# Designing a nanobody against a SpoIIE family protein phosphatase

Target, a bacterial SpoIIE family protein phosphatase: PGYLPLAGETASGDAWAVARQRHTLTLLMVDGLGHGPEAAKAATAAVQAMAQQPSLRPAEQLAVCHQALRTTRGAALAVALLDPAAGLLHFAGVGNISACIIDHGPRRQLVSHNGIVGHNMRKVQEFTLPCAPGALIVMASDGISTQWDLDQYPGLAGCAPSVIAAVLLRDCARGRDDASVLVQRCPEAA

Starting nanobody, numbered sequentially along the chain: QVQLVESGGGLVQAGGSLRLSCAASGSIFSTGPSGWYRQAPGKQRELVAVIFSSGTTKYADSVEGRSTISSDNAKNTVYLQLSSLKPEDTAVYYCNAYRITRVGGAILEEYWGQGTQVTVSS

Predicted starting complex, target first:
Amino acid sequence: PGYLPLAGETASGDAWAVARQRHTLTLLMVDGLGHGPEAAKAATAAVQAMAQQPSLRPAEQLAVCHQALRTTRGAALAVALLDPAAGLLHFAGVGNISACIIDHGPRRQLVSHNGIVGHNMRKVQEFTLPCAPGALIVMASDGISTQWDLDQYPGLAGCAPSVIAAVLLRDCARGRDDASVLVQRCPEAA
Amino acid sequence: QVQLVESGGGLVQAGGSLRLSCAASGSIFSTGPSGWYRQAPGKQRELVAVIFSSGTTKYADSVEGRSTISSDNAKNTVYLQLSSLKPEDTAVYYCNAYRITRVGGAILEEYWGQGTQVTVSS
């Protein structure tokens, strides 16, 4: 996954985590409110909460992070649980982190709820969508424009996820905020 | 790649005690959560105990009060002390751990041991 702070901040308000379990992958992206150390505090707390309990379902992970972020300014947070054997992705998100699945066609957007994790978060609905081997999951903070289309880059969708993330960071960063992109390819079922 | 190897299982009479050990081939227990699961014949694998890198512990209701999980990071070993053993505790016990690597973000990798048999006779 590609992740670069934009604008040279010493602490990023964005963070990500990936948990690799025997049969599943869990992806987390967090965008702490504001900039600088207060945003970084929220992002760090979310990643640490996941590190303490890495096997939670997405809605459960949001609930745990909600409690963990109560002493921070809060954050946007998105969690995806990828189950290649079932061919499914489970998703829950709060705030403005974009997430989508790309599988040989137009991207399918994953829906987040309004709110702020740590402060204003209602009960979060978890969504389940098909996610076949080879599909791409792309998560991006609000520092990344949503106007991109991988089909405008010949061959890019077949490249390593890190290359895809680097291209999106290069071409789609808005230039005013921290920007993060996490790209994951759905592995073959074991 | 990290390998986890359990030991300390065996046959014990009801009311007895065992200490299970999980040795790692590399540094893993200081970075992420680790713990013990068990699987009895015909049943799903279930959590027994977890110790987090902070030292905080969590136990399943079925063993609360008669089990202790601990770690020795210098020896790369996690222990599960079981006491007041019951025939219902008969199972294969598996060590589980997460290695956490921080490169830009956080990568958590799950590892399992091969298991050690515990048999509690009445």
């Amino acid at each position: 996954p590609g992740y670069l702070p934009l604008a040279g901040e010493t602490a990023s308000g964005d963070a990500w985590a990936v948990a690799r379990q025997r049969h599943t992958l869990t992806l987390l992206m967090v965008d702490g409110l504001g900039h600088g150390p207060e945003a970084a505090k929220a992002a760090t707390a979310a990643v640490q909460a996941m590190a303490q309990q890495p096997s939670l379902r997405p809605a459960e992970q949001l609930a745990v992070c909600h409690q963990a972020l109560r002493t921070t300014r809060g954050a946007a947070l998105a969690v995806a649980l990828l189950d290649p054997a079932a061919g499914l992705l489970h998703f829950a998100g709060v705030g403005n982190i974009s997430a989508c699945i790309i599988d040989h066609g137009p991207r399918r957007q994953l829906v987040s709820h309004n709110g702020i994790v740590g402060h204003n978060m209602r009960k979060v609905q978890e969504f389940t969508l098909p996610c076949a081997p080879g599909a791409l999951i792309v998560m991006a903070s609000d520092g990344i424009s949503t106007q991109w289309d991988l089909d405008q880059y010949p061959g890019l969708a077949g490249c390593a996820p890190s290359v895809i993330a680097a291209v999106l960071l290069r071409d789609c960063a808005r230039g005013r905020d921290d920007a993060s992109v996490l790209v994951q390819r759905c592995p073959e079922a074991a | 790649q990290v390998q986890l190897v359990e030991s300390g299982g065996g046959l014990v009479q009801a009311g007895g005690s065992l200490r299970l050990s999980c040795a790692a081939s590399g540094s893993i227990f200081s970075t992420g959560p680790s713990g013990w699961y068990r699987q009895a014949p015909g049943k799903q694998r279930e959590l027994v105990a977890v110790i987090f890198s902070s030292g905080t512990t969590k136990y399943a209701d079925s063993v609360e009060g008669r089990s202790t999980i601990s770690s020795d990071n210098a020896k790369n070993t996690v222990y599960l002390q079981l006491s007041s053993l019951k025939p219902e505790d008969t199972a294969v016990y598996y060590c589980n751990a997460y290695r956490i690597t921080r490169v830009g973000g956080a990568i958590l990798e799950e590892y399992w041991g091969q298991g050690t048999q515990v048999t509690v006779s009445s």

Nothing here has been measured: all structures and effects on binding are model predictions.

## The CDR3 loop

The first mutant, Val103Ser + Ala106Val in CDR3, ranks higher than the starting nanobody and becomes the current lead. Binder residue 106 pairs backbone to backbone with Trp16 and Val18, in a strand of the target, and rests against Ala17. Valine keeps all of this and also reaches the target's helical Val47, while residue 103 only grazes Trp16 before and after. The added hydrophobic contact is the likelier explanation, and valine suits a strand, although neither substitution is tested alone.

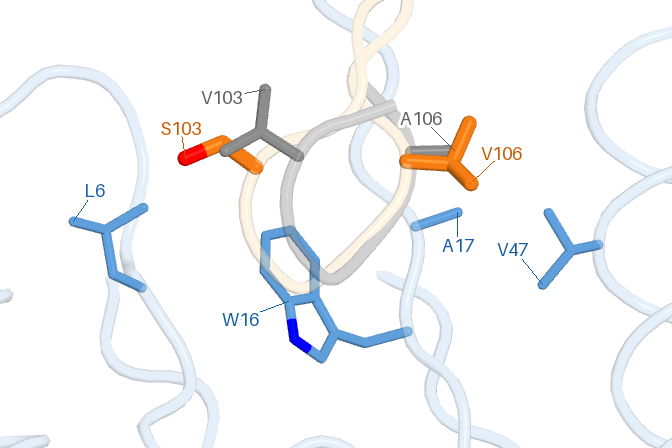
Ala106Val and Val103Ser near target Leu6, Trp16, Ala17 and Val47, with old side chains in gray, new ones in orange and target residues in blue. These views use one predicted model apiece and draw its polar contacts as dashes; the text goes by what most predictions agree on, which may be fewer bonds.

Gly104Leu + Leu108Arg + Glu110Ile ranks far lower than the current lead, and the model cannot place it reliably. In the lead, Leu108 and Glu110 continue the backbone pairing along target Val18 and Arg20. Leu108 also covers Ala19 and Ala51, and Glu110 lies against Gln21 and hydrogen-bonds to the backbone of Arg22. Putting a charge on a nonpolar patch and removing a hydrogen-bond acceptor could both hurt, as could enlarging Gly104 beside Trp16.

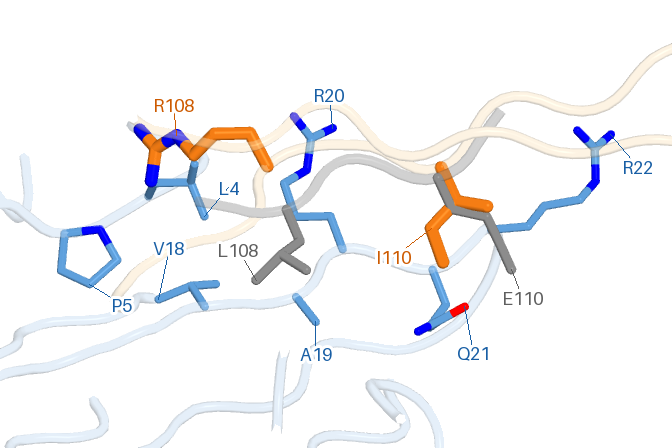
Leu108Arg and Glu110Ile overlaid on the earlier pose, beside target Val18 through Arg22.

Tyr98Gln, near the base of CDR3, is predicted to weaken binding sharply. The tyrosine hydrogen-bonds to the target's Gln21 and lies against both Gln21 and Pro54, whereas the mutant has no dependable docking position. Glutamine can still form hydrogen bonds, so the missing piece is probably the broad aromatic face.

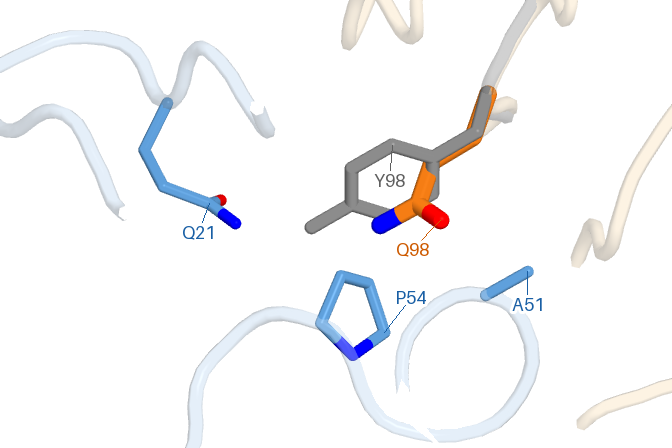
Tyr98Gln overlaid on the earlier pose, with target Gln21, Ala51 and Pro54.

Tyr98Ile + Gly105Ser also ranks much lower. The nanobody docks differently, with Ile98 against target Ala63 and His66, and residue 105 moved from the edge of Trp16 to the edge of Gln125. This suggests that hydrophobicity alone cannot replace the ring at 98, though the serine may contribute to the shift.

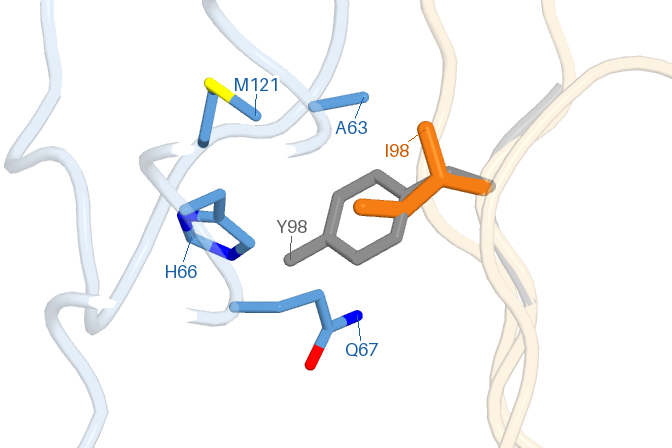
Tyr98Ile with the old binder overlaid on the new pose, near target Ala63, His66, Gln67 and Met121.

On its own, Ile107Pro is computed to be strongly unfavorable. Ile107 contacts the target's Leu4 and Trp16 and sits between two binder residues that pair with the target strand. With proline, no convincing complex emerges. Proline has no backbone NH and a restricted geometry, so it probably distorts this stretch as well as giving up the isoleucine's contacts.

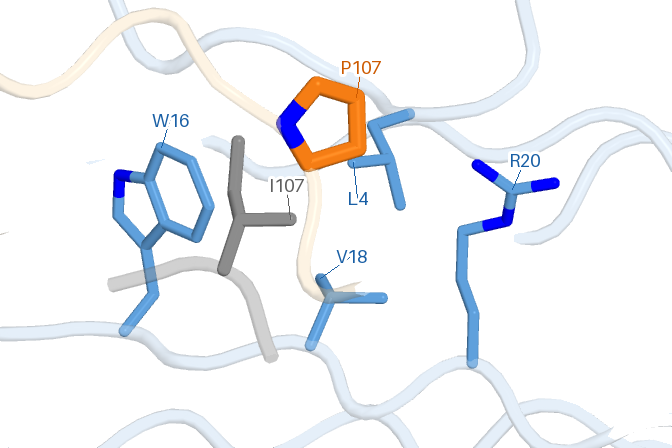
Ile107Pro overlaid on the earlier pose, among target Leu4, Trp16, Val18 and Arg20.

## CDR2 and the CDR3 positions around Arg20 and Gln21

Phe52Thr, in CDR2, is predicted to strengthen binding, and this mutant takes over as the current lead. Both side chains rest on the target's Gln52, in a helix, but the binder's CDR1 residue Pro33 now also meets target Pro54. A plausible reading is that the compact threonine keeps the local contact while letting the neighboring loop settle closer.

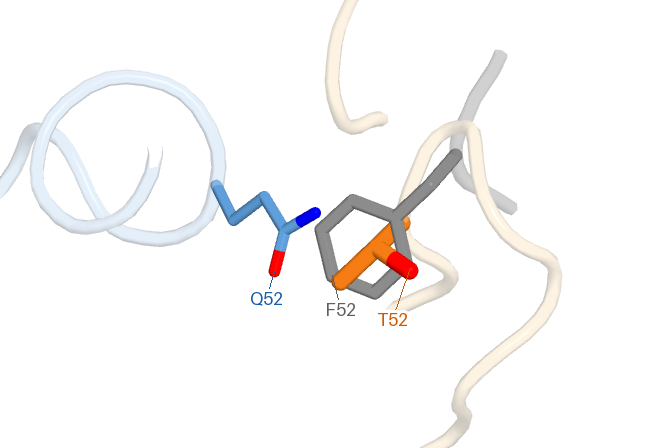
Phe52Thr next to target Gln52.

Thr52Asn + Glu110Thr ranks far below the new lead. Asn52 hardly reaches target Gln52, so small size alone does not seem to preserve that contact. Thr110 retains the backbone pairing with Arg20 and the contact with Gln21, but loses the hydrogen bond to the Arg22 backbone, presumably because it is too short. Either substitution, or both, could account for the drop.

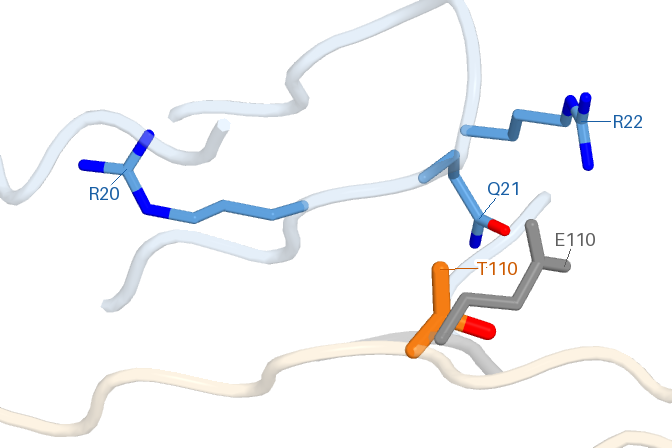
Glu110Thr beside target Arg20, Gln21 and Arg22.

With Tyr98Trp + Ser103Gly + Gly104Ala, the ranking is essentially unchanged, and the lead stays. Trp98 gives up the hydrogen bond to target Gln21 but covers Ala19 as well as Gln21 and Pro54. Gly103 loses its slight touch on Trp16, and Ala104 remains marginal there.

Elsewhere, binder Ile100 settles on Ala51, Glu110 trades its bond to the Arg22 backbone for one to Gln21, and Thr52 leaves Gln52. The framework's Arg45 also no longer sits near the like-charged target Arg22. These gains and losses may cancel, and a different aromatic ring at 98 appears acceptable.

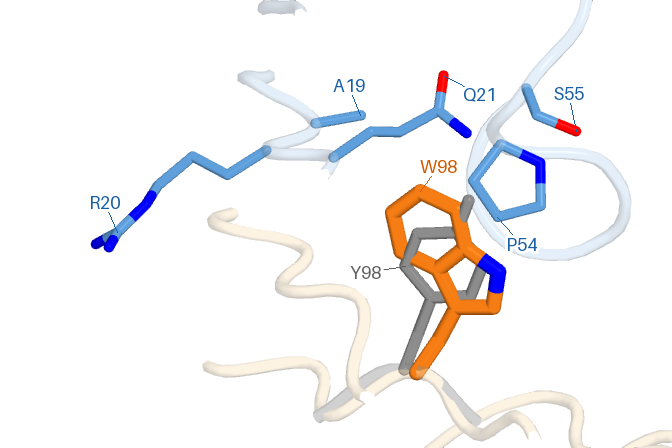
Tyr98Trp with target Ala19, Arg20, Gln21, Pro54 and Ser55.

Ile100Thr + Ser103Lys + Glu109Ile, all in CDR3, likewise ranks level with the lead and is not kept. Residue 100 loses a faint contact with target Ala51, and Lys103 skims Trp16 just as serine does. More surprisingly, Ile109 gives up a salt bridge to Arg20 at no evident net cost. That ion pair may be worth little, as is common for those exposed to water, unless the other substitutions compensate.

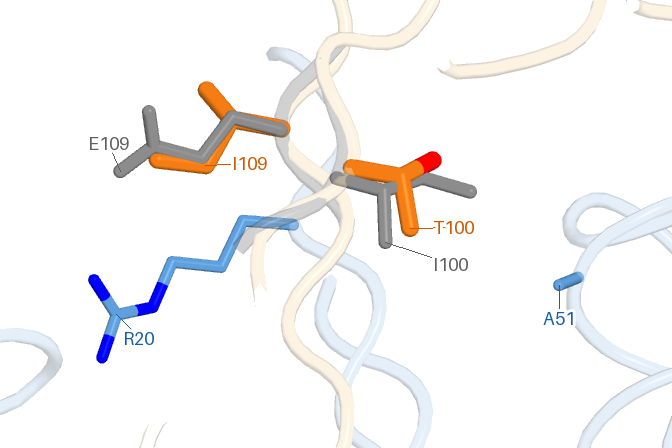
Glu109Ile and Ile100Thr near target Arg20 and Ala51.

A large weakening of binding is predicted for Gly104Leu + Leu108Trp + Glu109Asp, whose placement on the target is uncertain. In the lead, Leu108 fits against target Ala19, Ala51 and Pro54, and tryptophan may be too bulky for that space. Aspartate keeps the charge at 109 but shortens its reach toward Arg20. Leu104, beside Trp16, is shared with the earlier Leu108Arg mutant, so it could be a cause in both.

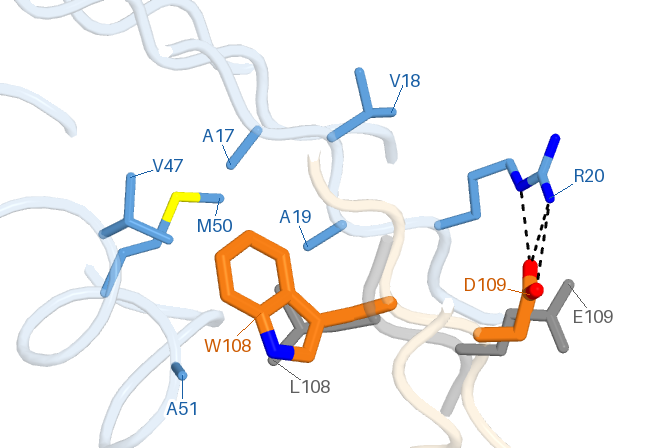
Leu108Trp and Glu109Asp with target Ala17 through Arg20, Val47, Met50 and Ala51.

Gly104Met + Gly105Ile + Glu110Met is computed to be highly unfavorable and yields no trustworthy pose. The two glycines have little contact with target Trp16, but they may let CDR3 turn in a way that bulky residues resist. Methionine at 110 has roughly the length of glutamate without the carboxylate to accept a hydrogen bond from the Arg22 backbone. The three effects cannot be separated.

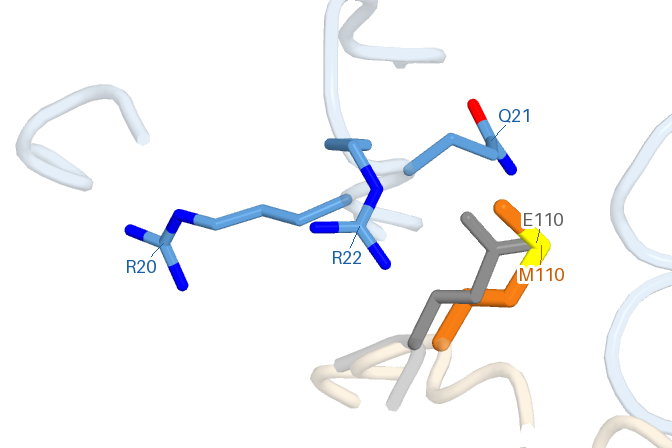
Glu110Met beside target Arg20, Gln21 and Arg22.

## The surface around target Gln52 and Pro54

Ser53Thr + Tyr98Phe ranks about the same as the current lead, which remains in place. In CDR2, Ser53 has no stable contact, while Thr53 hydrogen-bonds to target Gln52. Phe98 still lies against Gln21 and Pro54, and although the tyrosine's hydrogen bond to Gln21 is gone, binder Glu110 now makes one. The hydroxyl at 98 therefore looks dispensable in this setting.

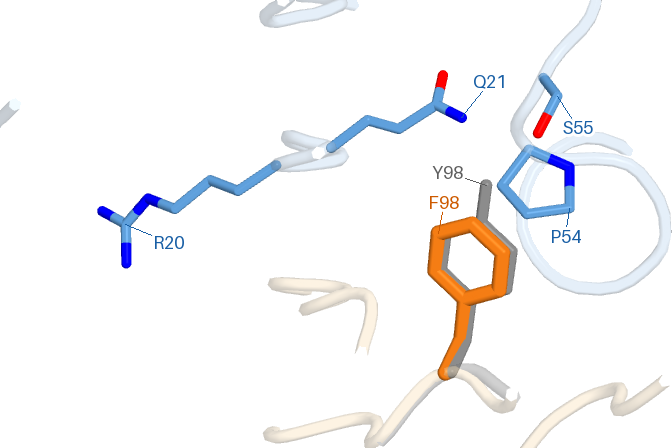
Tyr98Phe with target Arg20, Gln21, Pro54 and Ser55.

Ser53Thr + Tyr98Phe + Ile100Gln ranks higher, and all three substitutions go into the new lead. The contacts of the previous mutant return, Thr53 adds a backbone hydrogen bond to target Gln52, and Leu108 loses touch with Pro54. Only Ile100Gln separates these two mutants, so it seems to tip the balance in this background. Yet glutamine, like isoleucine, only brushes Ala51, and its own contacts do not explain the gain.

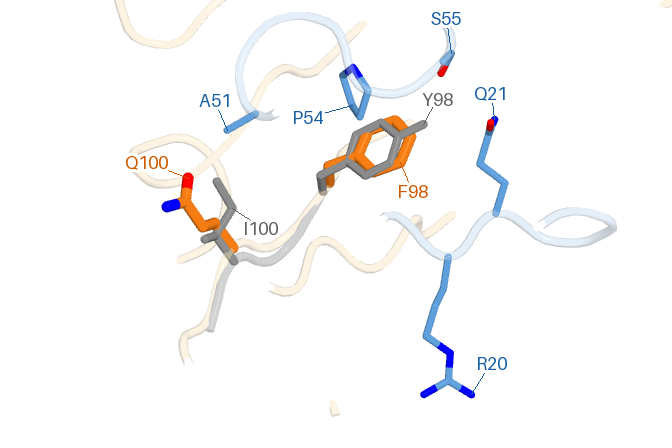
Tyr98Phe and Ile100Gln near target Arg20, Gln21, Ala51, Pro54 and Ser55.

Against that lead, Thr53Tyr + Gly105Ser + Leu108Asn is predicted to weaken binding greatly, and no clear binding mode is found. Tyrosine is probably too large to reproduce threonine's hydrogen bonds to target Gln52, and asparagine puts a polar amide where leucine covers Ala19 and Ala51. Ser105 also removes a flexible glycine beside Trp16. Any of these could be responsible.

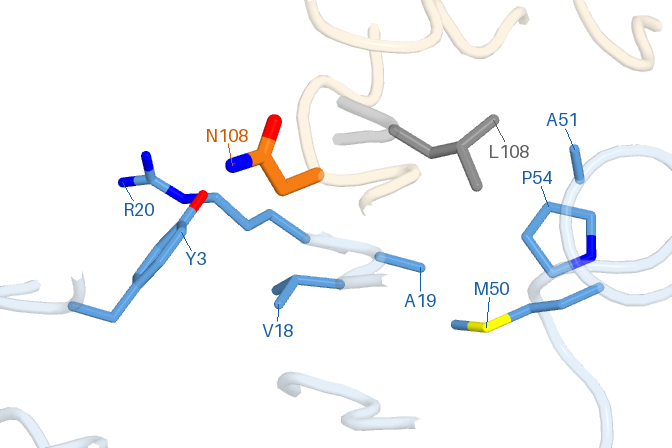
Leu108Asn overlaid on the earlier pose, with target Val18, Ala19, Arg20, Met50, Ala51 and Pro54.

Phe98Trp + Gly104Pro ranks lower than the lead. Trp98 actually touches more of the target, adding Ala19 and Arg20 to Gln21 and Pro54, and Pro104 skims Ala7, Gly8 and Trp16. Binder Glu110 loses its bond to the Arg22 backbone, as in the earlier Trp98 mutant. Since that one held its rank, the rigid proline is a reasonable suspect, though the backgrounds differ.

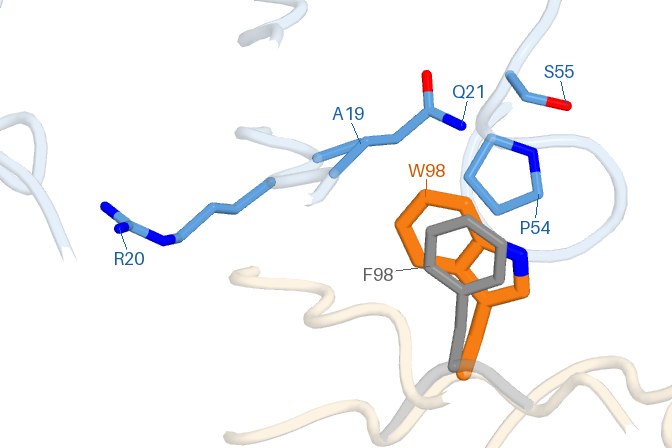
Phe98Trp among target Ala19, Arg20, Gln21, Pro54 and Ser55.

## The CDR3 stretch beside target Trp16

Gly105Met is computed to be unfavorable. Methionine makes real contact with target Trp16, which glycine only skirts, and binder Val106 and Glu109 gain packing against Ala51 and Arg20, respectively. However, Val106 loses its backbone hydrogen bond to Trp16. The extra surface apparently does not pay for disturbing the strand pairing.

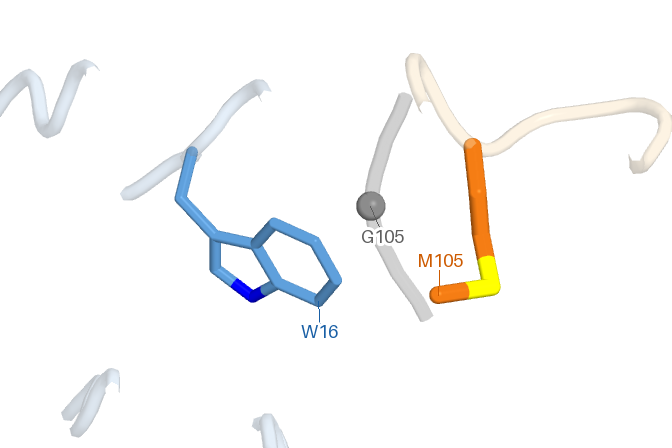
Gly105Met against target Trp16.

Val106Ser + Glu110Asn ranks much lower than the current lead. Ser106 still touches target Ala17 but no longer reaches Val47, and Asn110 stays against Gln21 but loses the hydrogen bonds to Gln21 and the Arg22 backbone. Both positions keep their backbone pairing, which suggests that the pairing needs support from suitable side chains. How the loss divides between them is unknown.

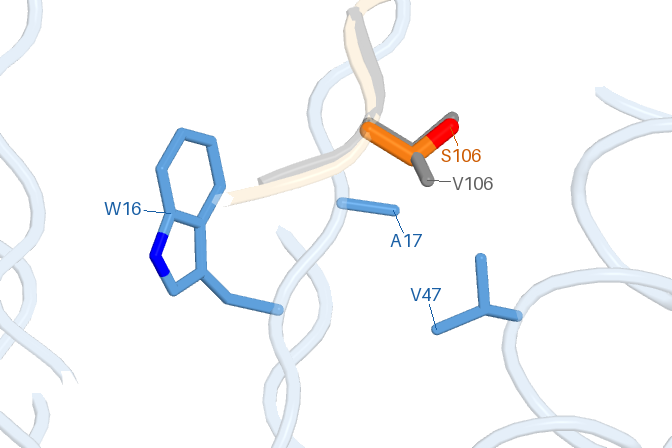
Val106Ser near target Trp16, Ala17 and Val47.

## What this target asks of a binder

The best design overall carries Phe52Thr + Ser53Thr + Tyr98Phe + Ile100Gln + Val103Ser + Ala106Val. It ranks far higher than the starting nanobody, and its interface is predicted with confidence.

Final sequence: QVQLVESGGGLVQAGGSLRLSCAASGSIFSTGPSGWYRQAPGKQRELVAVITTSGTTKYADSVEGRSTISSDNAKNTVYLQLSSLKPEDTAVYYCNAFRQTRSGGVILEEYWGQGTQVTVSS

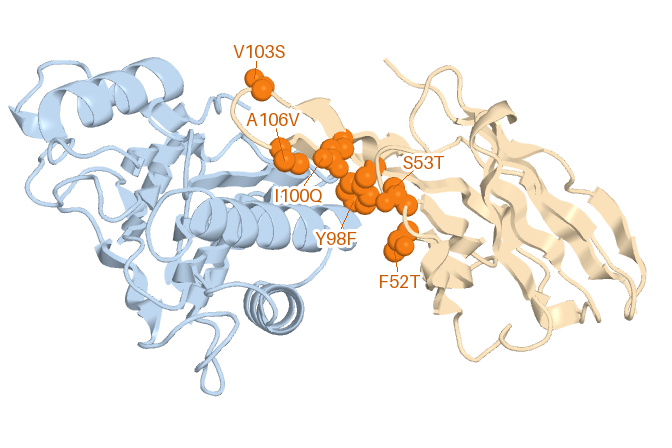
The whole final complex, with the target in pale blue, the binder in pale orange and side chains that differ from the start as orange spheres.

The predictions favor a CDR3 that pairs through binder residues 106, 108 and 110 with the backbone of target Trp16, Val18 and Arg20. Along it, they favor medium-sized hydrophobic side chains: Val106 on Ala17 and Val47, Ile107 on Trp16, and Leu108 on Ala19 and Ala51. Glutamate is preferred at 110, where it reaches Gln21 and the Arg22 backbone. The evidence for 106, 108 and 110 comes from combined substitutions, so their individual weights are uncertain.

Binder position 98 calls for an aromatic ring against target Gln21 and Pro54, with the hydroxyl optional. Compact threonines at 52 and 53 suit target Gln52, with CDR1 Pro33 resting on Gln52 and Pro54. Glutamine is favored at 100 for unclear reasons, while position 103 and the Glu109 salt bridge look more negotiable.

The predictions argue against a nonaromatic residue at 98, proline at 107, and probably charged, polar or oversized residues at 108. Glycine is the safest choice at 105, and glycine or alanine at 104, since added contact near Trp16 is not expected to help if it disrupts the backbone pairing.